The surface covered by this nanobody (VHH) is a helix rich in alanine and glycine, together with the arginine-bearing stretch that follows it and the edge of a nearby strand. It belongs to the UPF0235 protein JD78_03286 from Actinomycetes. Every structure and every effect on binding described here comes from computation, not experiment.

Target sequence: MRITIRVRPGAGRTAVGGEHDGALLVRVSARAVDGKATEAALAAVAGAFGVRRSAVTLVTGATSRTKVVEVDGGTDALLGDLLGR

Starting binder sequence: QVQLVESGGGMVQPGGSLRLSCAASGFTFEWMFASWVRRAPGKGPEWVSVISLWGNQTSYADSVEGRFTISRDNAKNTLYLQMNSLKPEDTALYYCARETDSKPYEYDYWGQGTQVTVSS

In silico complex, binder last:
């Protein structure tokens, strides 16, 4: 399934949940300037959906905090639960 | 370098309990599925249990379901296996294994194993 996420780099801890303008909020501790925030965000999505890291791929937004990702094995029910947090 | 170090094995009587630990280093542990695999004397490897990145998905072999619990502490880079109601057929060398990034149930790194012996 394709989902839109909003990435917040430099957080104190990694968390996935909540909504910003329809996008799933993804907080990661990696800083944007280190070039690792995108990879950390994809791993965090995989963790939250309980899927393997390779099941989450970036579709768009490599240089944007708003990204579209493909989640193989994601469900609308789990996405709805995460958005409602 | 990738390292997986198992501990917590030993000798126990039938019905007893043990808790195995696996210390992981040299990679980002919280980004990988992790498994316990065992090898009984004279037998090939048998998958025991697997846990997802954040522990929200777990699976067990039929022979251990209801008796064993897999868990992980990503802050400590440690995988656990709580083994209850142990039986003689659980006697084996228990390995902590890292799944490959691309294929489920394929493992690219293994520990040295910790021996579990269940005997009266």
């Amino acid at each position: 399934m394709r989902i839109t996420i909003r990435v917040r780099p430099g957080a104190g801890r990694t968390a996935v949940g909540g909504e910003h303008d329809g996008a799933l909020l993804v907080r990661v501790s990696a800083r944007a300037v280190d070039g690792k925030a995108t990879e950390a965000a994809l791993a965090a999505v995989a963790g939250a959906f309980g899927v393997r890291r390779s099941a989450v791929t970036l579709v768009t937004g490599a240089t944007s905090r708003t990204k579209v990702v493909e989640v193989d094995g994601g469900t609308d029910a789990l996405l709805g639960d995460l958005l409602g947090r | 370098q990738v390292q997986l170090v198992e501990s917590g094995g030993g000798m126990v009587q039938p019905g007893g309990s043990l808790r195995l630990s696996c210390a992981a280093s040299g990679f980002t542990f919280e980004w990988m599925f992790a498994s316990w695999v065992r090898r009984a004397p004279g037998k090939g490897p048998e998958w025991v249990s697997v846990i997802s990145l954040w522990g929200n998905q777990t699976s067990y072999a039929d022979s251990v379901e209801g008796r064993f619990t897999i868990s992980r502490d990503n802050a400590k880079n440690t995988l656990y296996l709580q083994m209850n109601s142990l039986k003689p057929e659980d006697t084996a060398l228990y390995y902590c294994a890292r799944e490959t990034d691309s294929k489920p149930y394929e493992y690219d790194y293994w520990g040295q194993g910790t021996q579990v012996t269940v005997s009266s």

Numbering is sequential along each chain and follows no antibody scheme. In the binder's CDR1, Trp31 lies against target Glu39, Ala40 and Ala43, and Phe33 against Val51 and Arg52. CDR2 covers the end of the helix, while CDR3 meets target Arg52 and Ser54. Each mutant is built on and compared with the current lead, initially the starting binder.

F33L/E99G alters binder Phe33, which rests on target Val51 and Arg52, and Glu99, which forms a salt bridge with that arginine. Predicted binding weakens relative to the current lead. The mutant cannot be placed reliably; loss of the ring, the charge or both may be responsible.

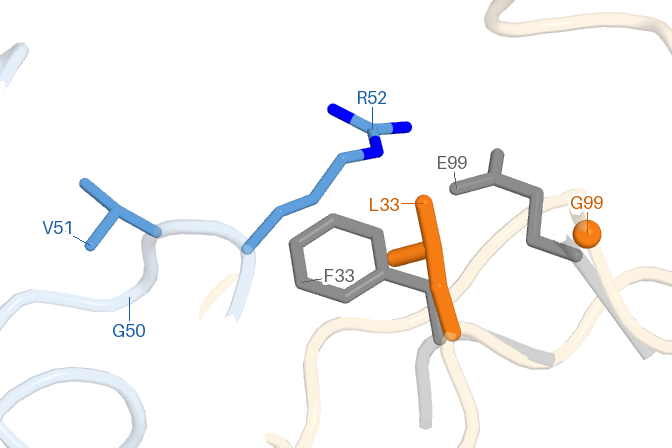
F33L/E99G overlaid on the lead's pose near target Gly50, Val51 and Arg52, with old side chains gray, new ones orange and target residues blue. Only one of the repeated predictions is pictured each time, with dashes for its possible hydrogen bonds; the discussion ignores those that don't recur across predictions.

F33I/D101Q replaces the same ring along with binder Asp101, whose backbone hydrogen-bonds to target Ser54. Should these mutations be made, recognition is expected to deteriorate. The new contacts are uncertain, but branched isoleucine may fit poorly where a flat ring lay.

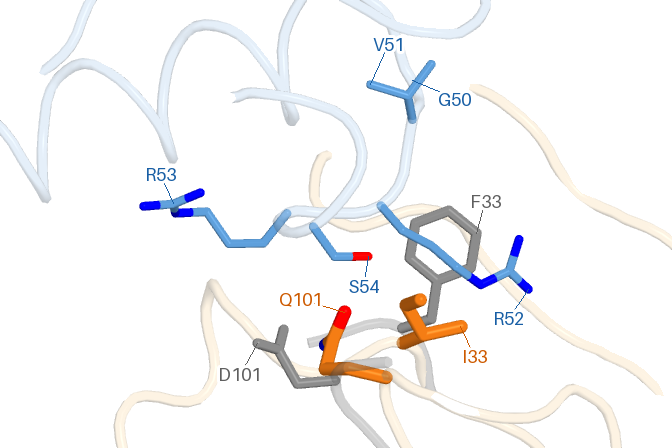
F33I/D101Q overlaid on the lead's pose, with target Gly50 through Ser54.

W54Y/D101S changes Asp101 and binder Trp54, which spans target Thr14, Val16, Ala44, Gly47 and Ala48. In the modelled complex, this pair reduces affinity. No dependable arrangement emerges. Tyrosine plausibly covers less of the patch, although the serine could also contribute.

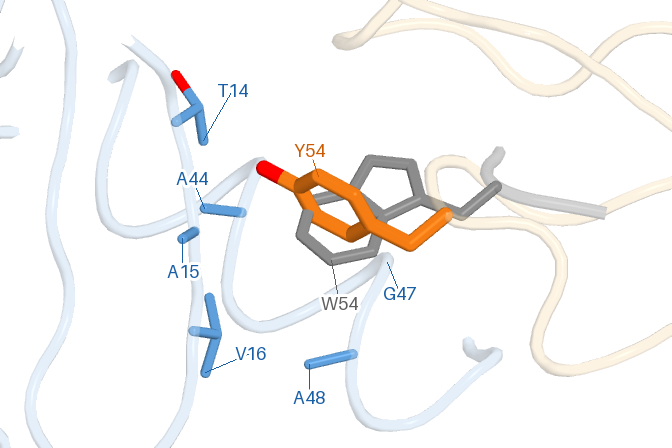
W54Y with target Thr14, Val16, Ala44, Gly47 and Ala48.

F33M/P104L exchanges two binder rings that both touch target Arg52. Put simply, the binder is predicted to stick less tightly. Its placement is unresolved, and more flexible side chains may support the arginine less well.

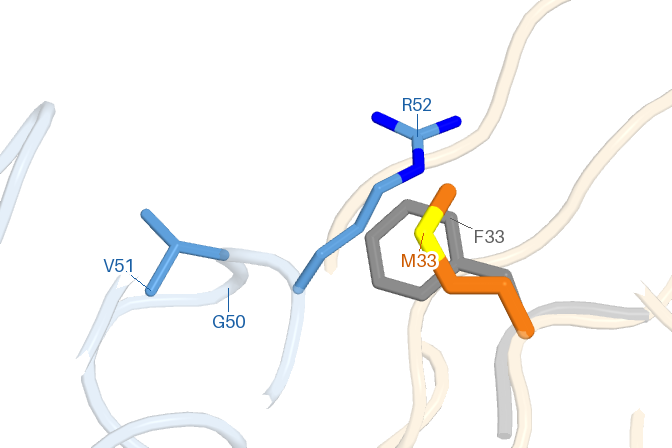
F33M overlaid on the lead's pose, with target Gly50, Val51 and Arg52.

Q57R/T100V changes binder Gln57, which lies against target Gly50, and Thr100, which has no lasting target contact. Together they improve computed binding, and this mutant becomes the current lead. Arg57 keeps the Gly50 contact, binder Ser52 joins it, and Val100 stays off the target. CDR2 may sit more snugly, but neither mutation can be credited alone.

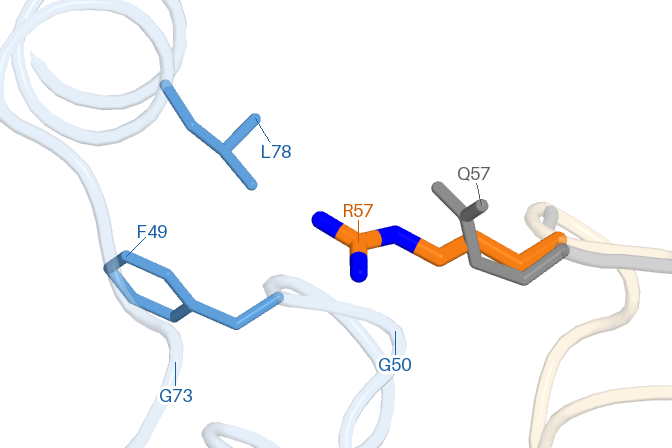
Q57R with target Phe49, Gly50, Gly73 and Leu78.

F33Q/W54T replaces the binder's aromatics over target Val51 and Arg52 and over the patch around Ala44. This mutant should bind far less tightly than the current lead, according to the prediction. Its contacts cannot be assigned, but smaller polar groups probably leave both surfaces poorly covered.

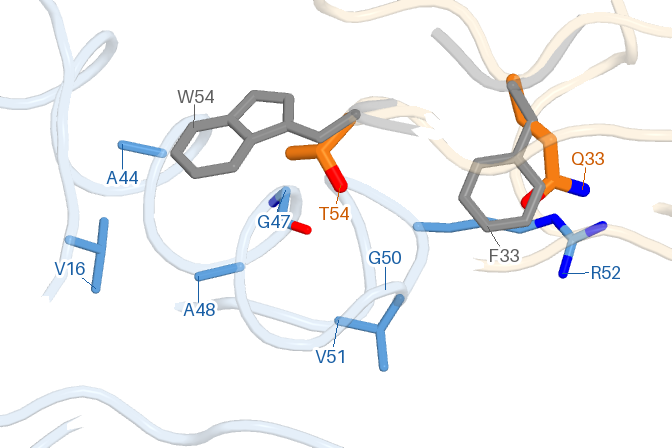
F33Q/W54T overlaid on the lead's pose, with target Val16, Ala44, Ala48, Val51 and Arg52.

L53M acts on binder Leu53, which sits against target Ala46 and Gly47. The computed result is weaker binding, with no trustworthy geometry. Since methionine is also hydrophobic, leucine's compact, branched shape seems to matter.

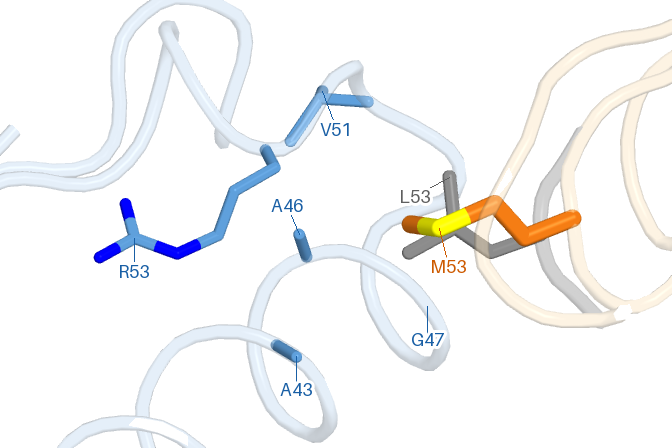
L53M with target Ala43, Ala46, Gly47, Val51 and Arg53.

P104R replaces the binder proline resting on target Arg52. With this mutation, recognition is predicted to deteriorate. Arg104 still touches Arg52, but brings two positive charges together, so repulsion is a likely cause.

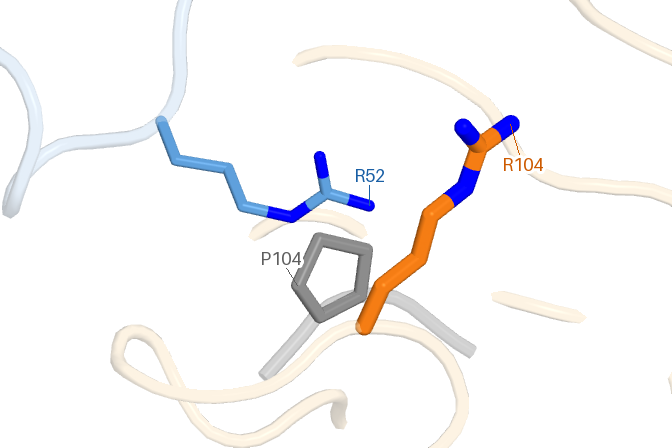
P104R with target Arg52.

W54M exchanges the binder indole that bridges target Val16 and the helix. For the modelled complex, this is a strongly affinity-reducing change. No clear binding mode remains, presumably because a slender chain cannot cover what a broad ring does.

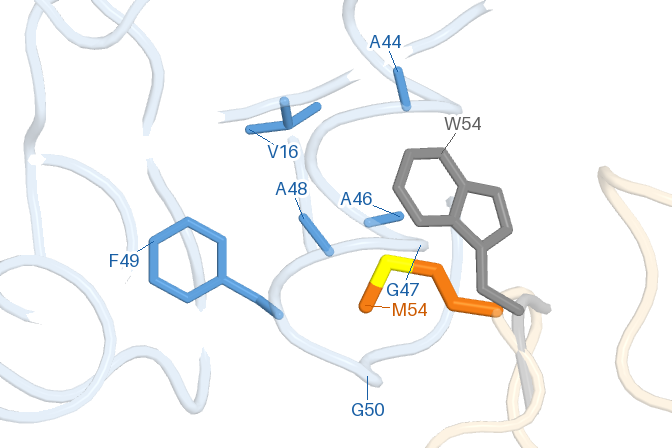
W54M overlaid on the lead's pose, with target Val16, Ala44, Gly47 and Ala48.

F33G/S102G alters binder Phe33, on target Val51 and Arg52, and Ser102, which grazes target Ser54. In short, the binder is expected to hold much less tightly. The complex is poorly defined; the glycines may both leave a gap and loosen the loops.

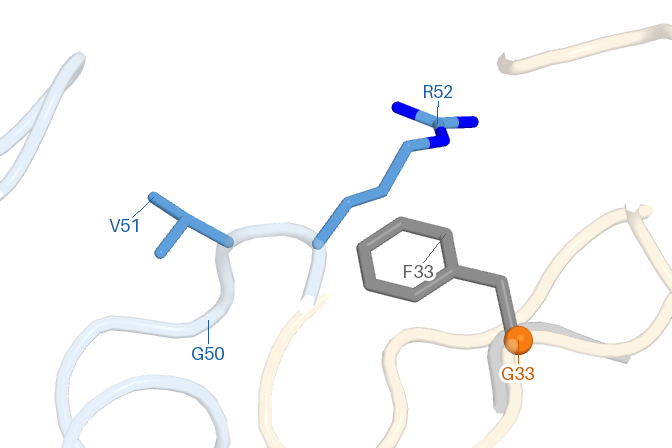
F33G overlaid on the lead's pose, with target Gly50, Val51 and Arg52.

E99Y changes only the binder's salt-bridge partner for target Arg52. When introduced, it severely impairs predicted binding. Tyrosine's contacts cannot be established, but the lost charge, perhaps compounded by added bulk, is a reasonable explanation.

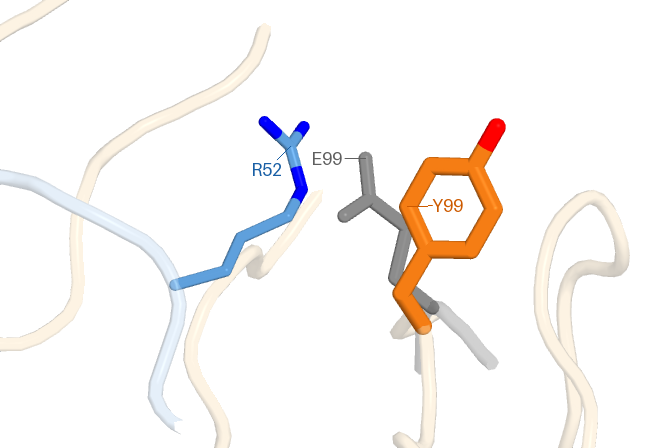
E99Y overlaid on the lead's pose, with target Arg52.

L53T/S102L changes binder Leu53, on target Ala46 and Gly47, and Ser102, at the fringe of target Ser54. The mutant is expected to bind less tightly than the current lead. Thr53 only brushes Gly47, while Leu102 settles against Ser54 and binder Arg57 hydrogen-bonds to the backbone of target Phe49. These gains apparently fail to offset the reduced helix packing.

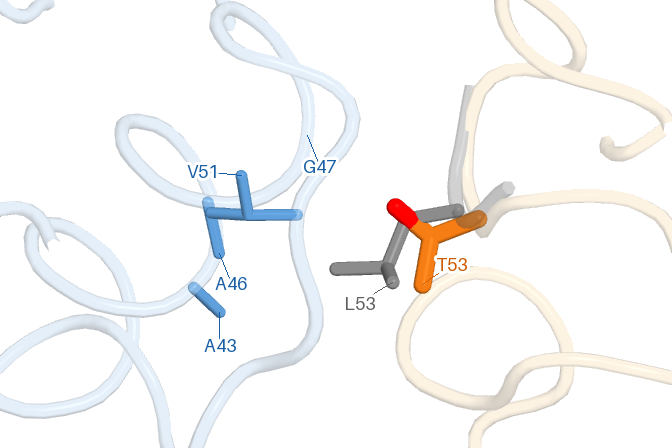
L53T with target Ala43, Ala46, Gly47 and Val51.

R57S/E99L replaces binder Arg57, against target Gly50, and Glu99, paired with target Arg52. Computed binding is greatly weakened, and the binder's position is uncertain. Loss of the salt bridge would agree with E99Y, though the serine's share is unknown.

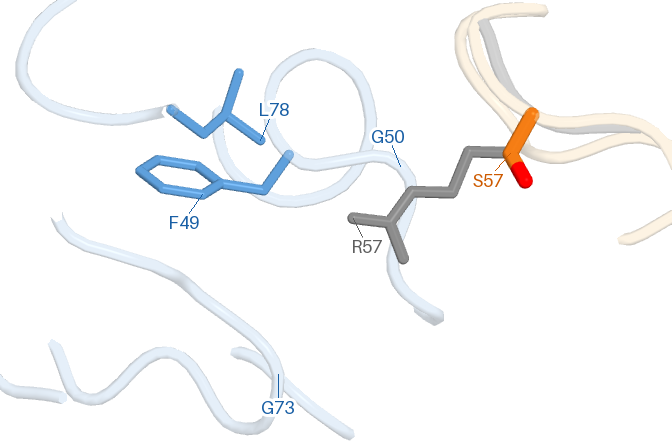
R57S overlaid on the lead's pose, with target Phe49, Gly50, Gly73 and Leu78.

W54F puts a single ring where binder Trp54 reaches from target Thr14 to Ala48. Should it be made, predicted recognition deteriorates sharply. No reliable contacts can be read, but aromatic character alone appears insufficient without the indole's size and shape.

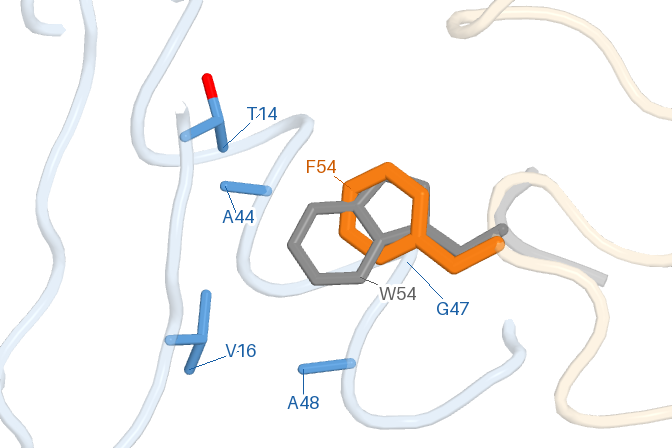
W54F with target Thr14, Val16, Ala44, Gly47 and Ala48.

N56D/E99D alters binder Asn56, which hydrogen-bonds to the backbone of target Gly47 and Ala48, and shortens the acid facing target Arg52. The pair greatly reduces modelled affinity and leaves the geometry unsettled. Aspartate cannot donate hydrogen bonds to carbonyls at a helix end, and Asp99 may fall short of the arginine; either could explain the loss.

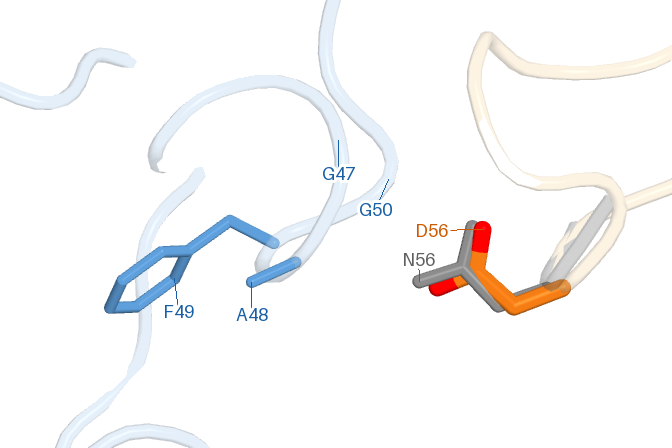
N56D overlaid on the lead's pose, with target Gly47 through Gly50.

S52H/E99W replaces binder Ser52, beside target Gly50, and Glu99, the partner of target Arg52. Simply stated, the binder is predicted to stick far less tightly. No convincing fit is found, possibly because the rings crowd the interface while the salt bridge disappears.

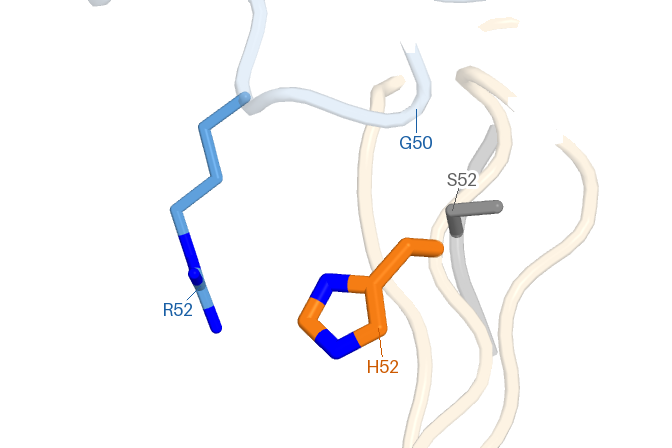
S52H overlaid on the lead's pose, with target Gly50 and Arg52.

M32Y changes binder Met32, which makes no persistent target contact. Its introduction improves predicted binding, and it is carried into the current lead. Tyr32 lightly touches target Arg53, and binder Trp31 now lies against that arginine too. The benefit may come partly from positioning the neighboring tryptophan.

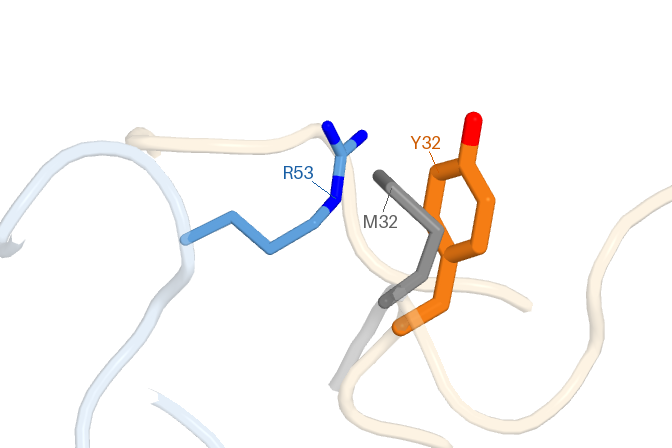
M32Y with target Arg53.

E30D/A34M alters binder Glu30 and Ala34, neither in steady contact with the target. This mutant is expected to bind more tightly than the current lead, and both mutations are kept. Neither new residue engages the target, so their contacts do not explain the gain; an indirect effect on CDR1 is possible.

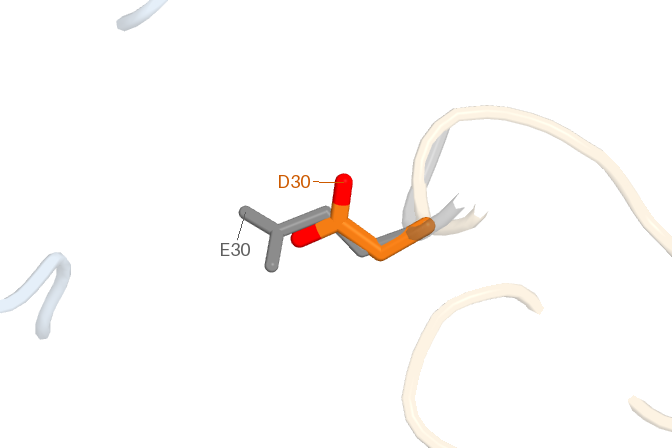
E30D, with no target residue close enough to be drawn.

The best design overall carries E30D/M32Y/A34M/Q57R/T100V. Its predicted binding is far better than that of the starting binder, and its interface is modelled with moderate confidence.

Final binder sequence: QVQLVESGGGMVQPGGSLRLSCAASGFTFDWYFMSWVRRAPGKGPEWVSVISLWGNRTSYADSVEGRFTISRDNAKNTLYLQMNSLKPEDTALYYCAREVDSKPYEYDYWGQGTQVTVSS

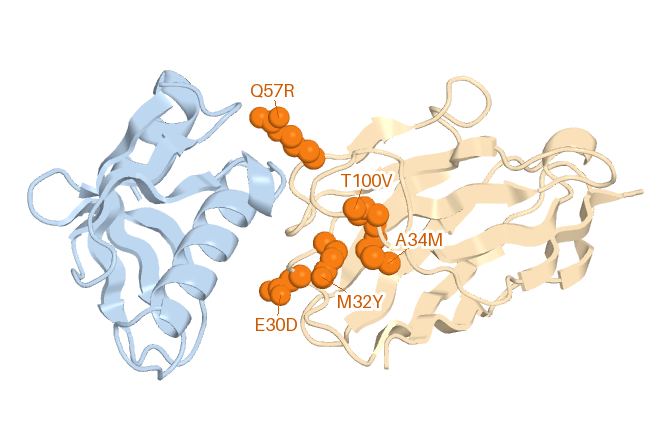
The whole final complex, with the target pale blue, the binder pale orange and side chains that differ from the start as orange spheres.

Against this target, the predictions favor broad, well-fitted hydrophobic side chains over the small residues of the helix: binder Trp54 between target Val16 and Ala48, and Leu53 on Ala46 and Gly47. At the helix end, the binder presents Asn56 for backbone hydrogen bonds, with small Ser52 and long Arg57 beside target Gly50. Target Arg52 is best served by the charge of binder Glu99, flanked by the rings of Phe33 and Pro104. In the final model, binder Trp31 covers target Glu39, Ala43 and Arg53 and hydrogen-bonds through its backbone to that arginine, while binder Asp101 hydrogen-bonds to the backbone of Arg53 and Ser54.

Single mutations argue against shrinking Trp54, reshaping Leu53, trading Glu99 for a neutral ring or placing a positive charge at binder position 104. The case for keeping Phe33, Ser52, Asn56 and Asp101 rests on paired mutations and is less direct. The predictions favor leaving this core intact and varying the binder positions around it, as with tyrosine at position 32.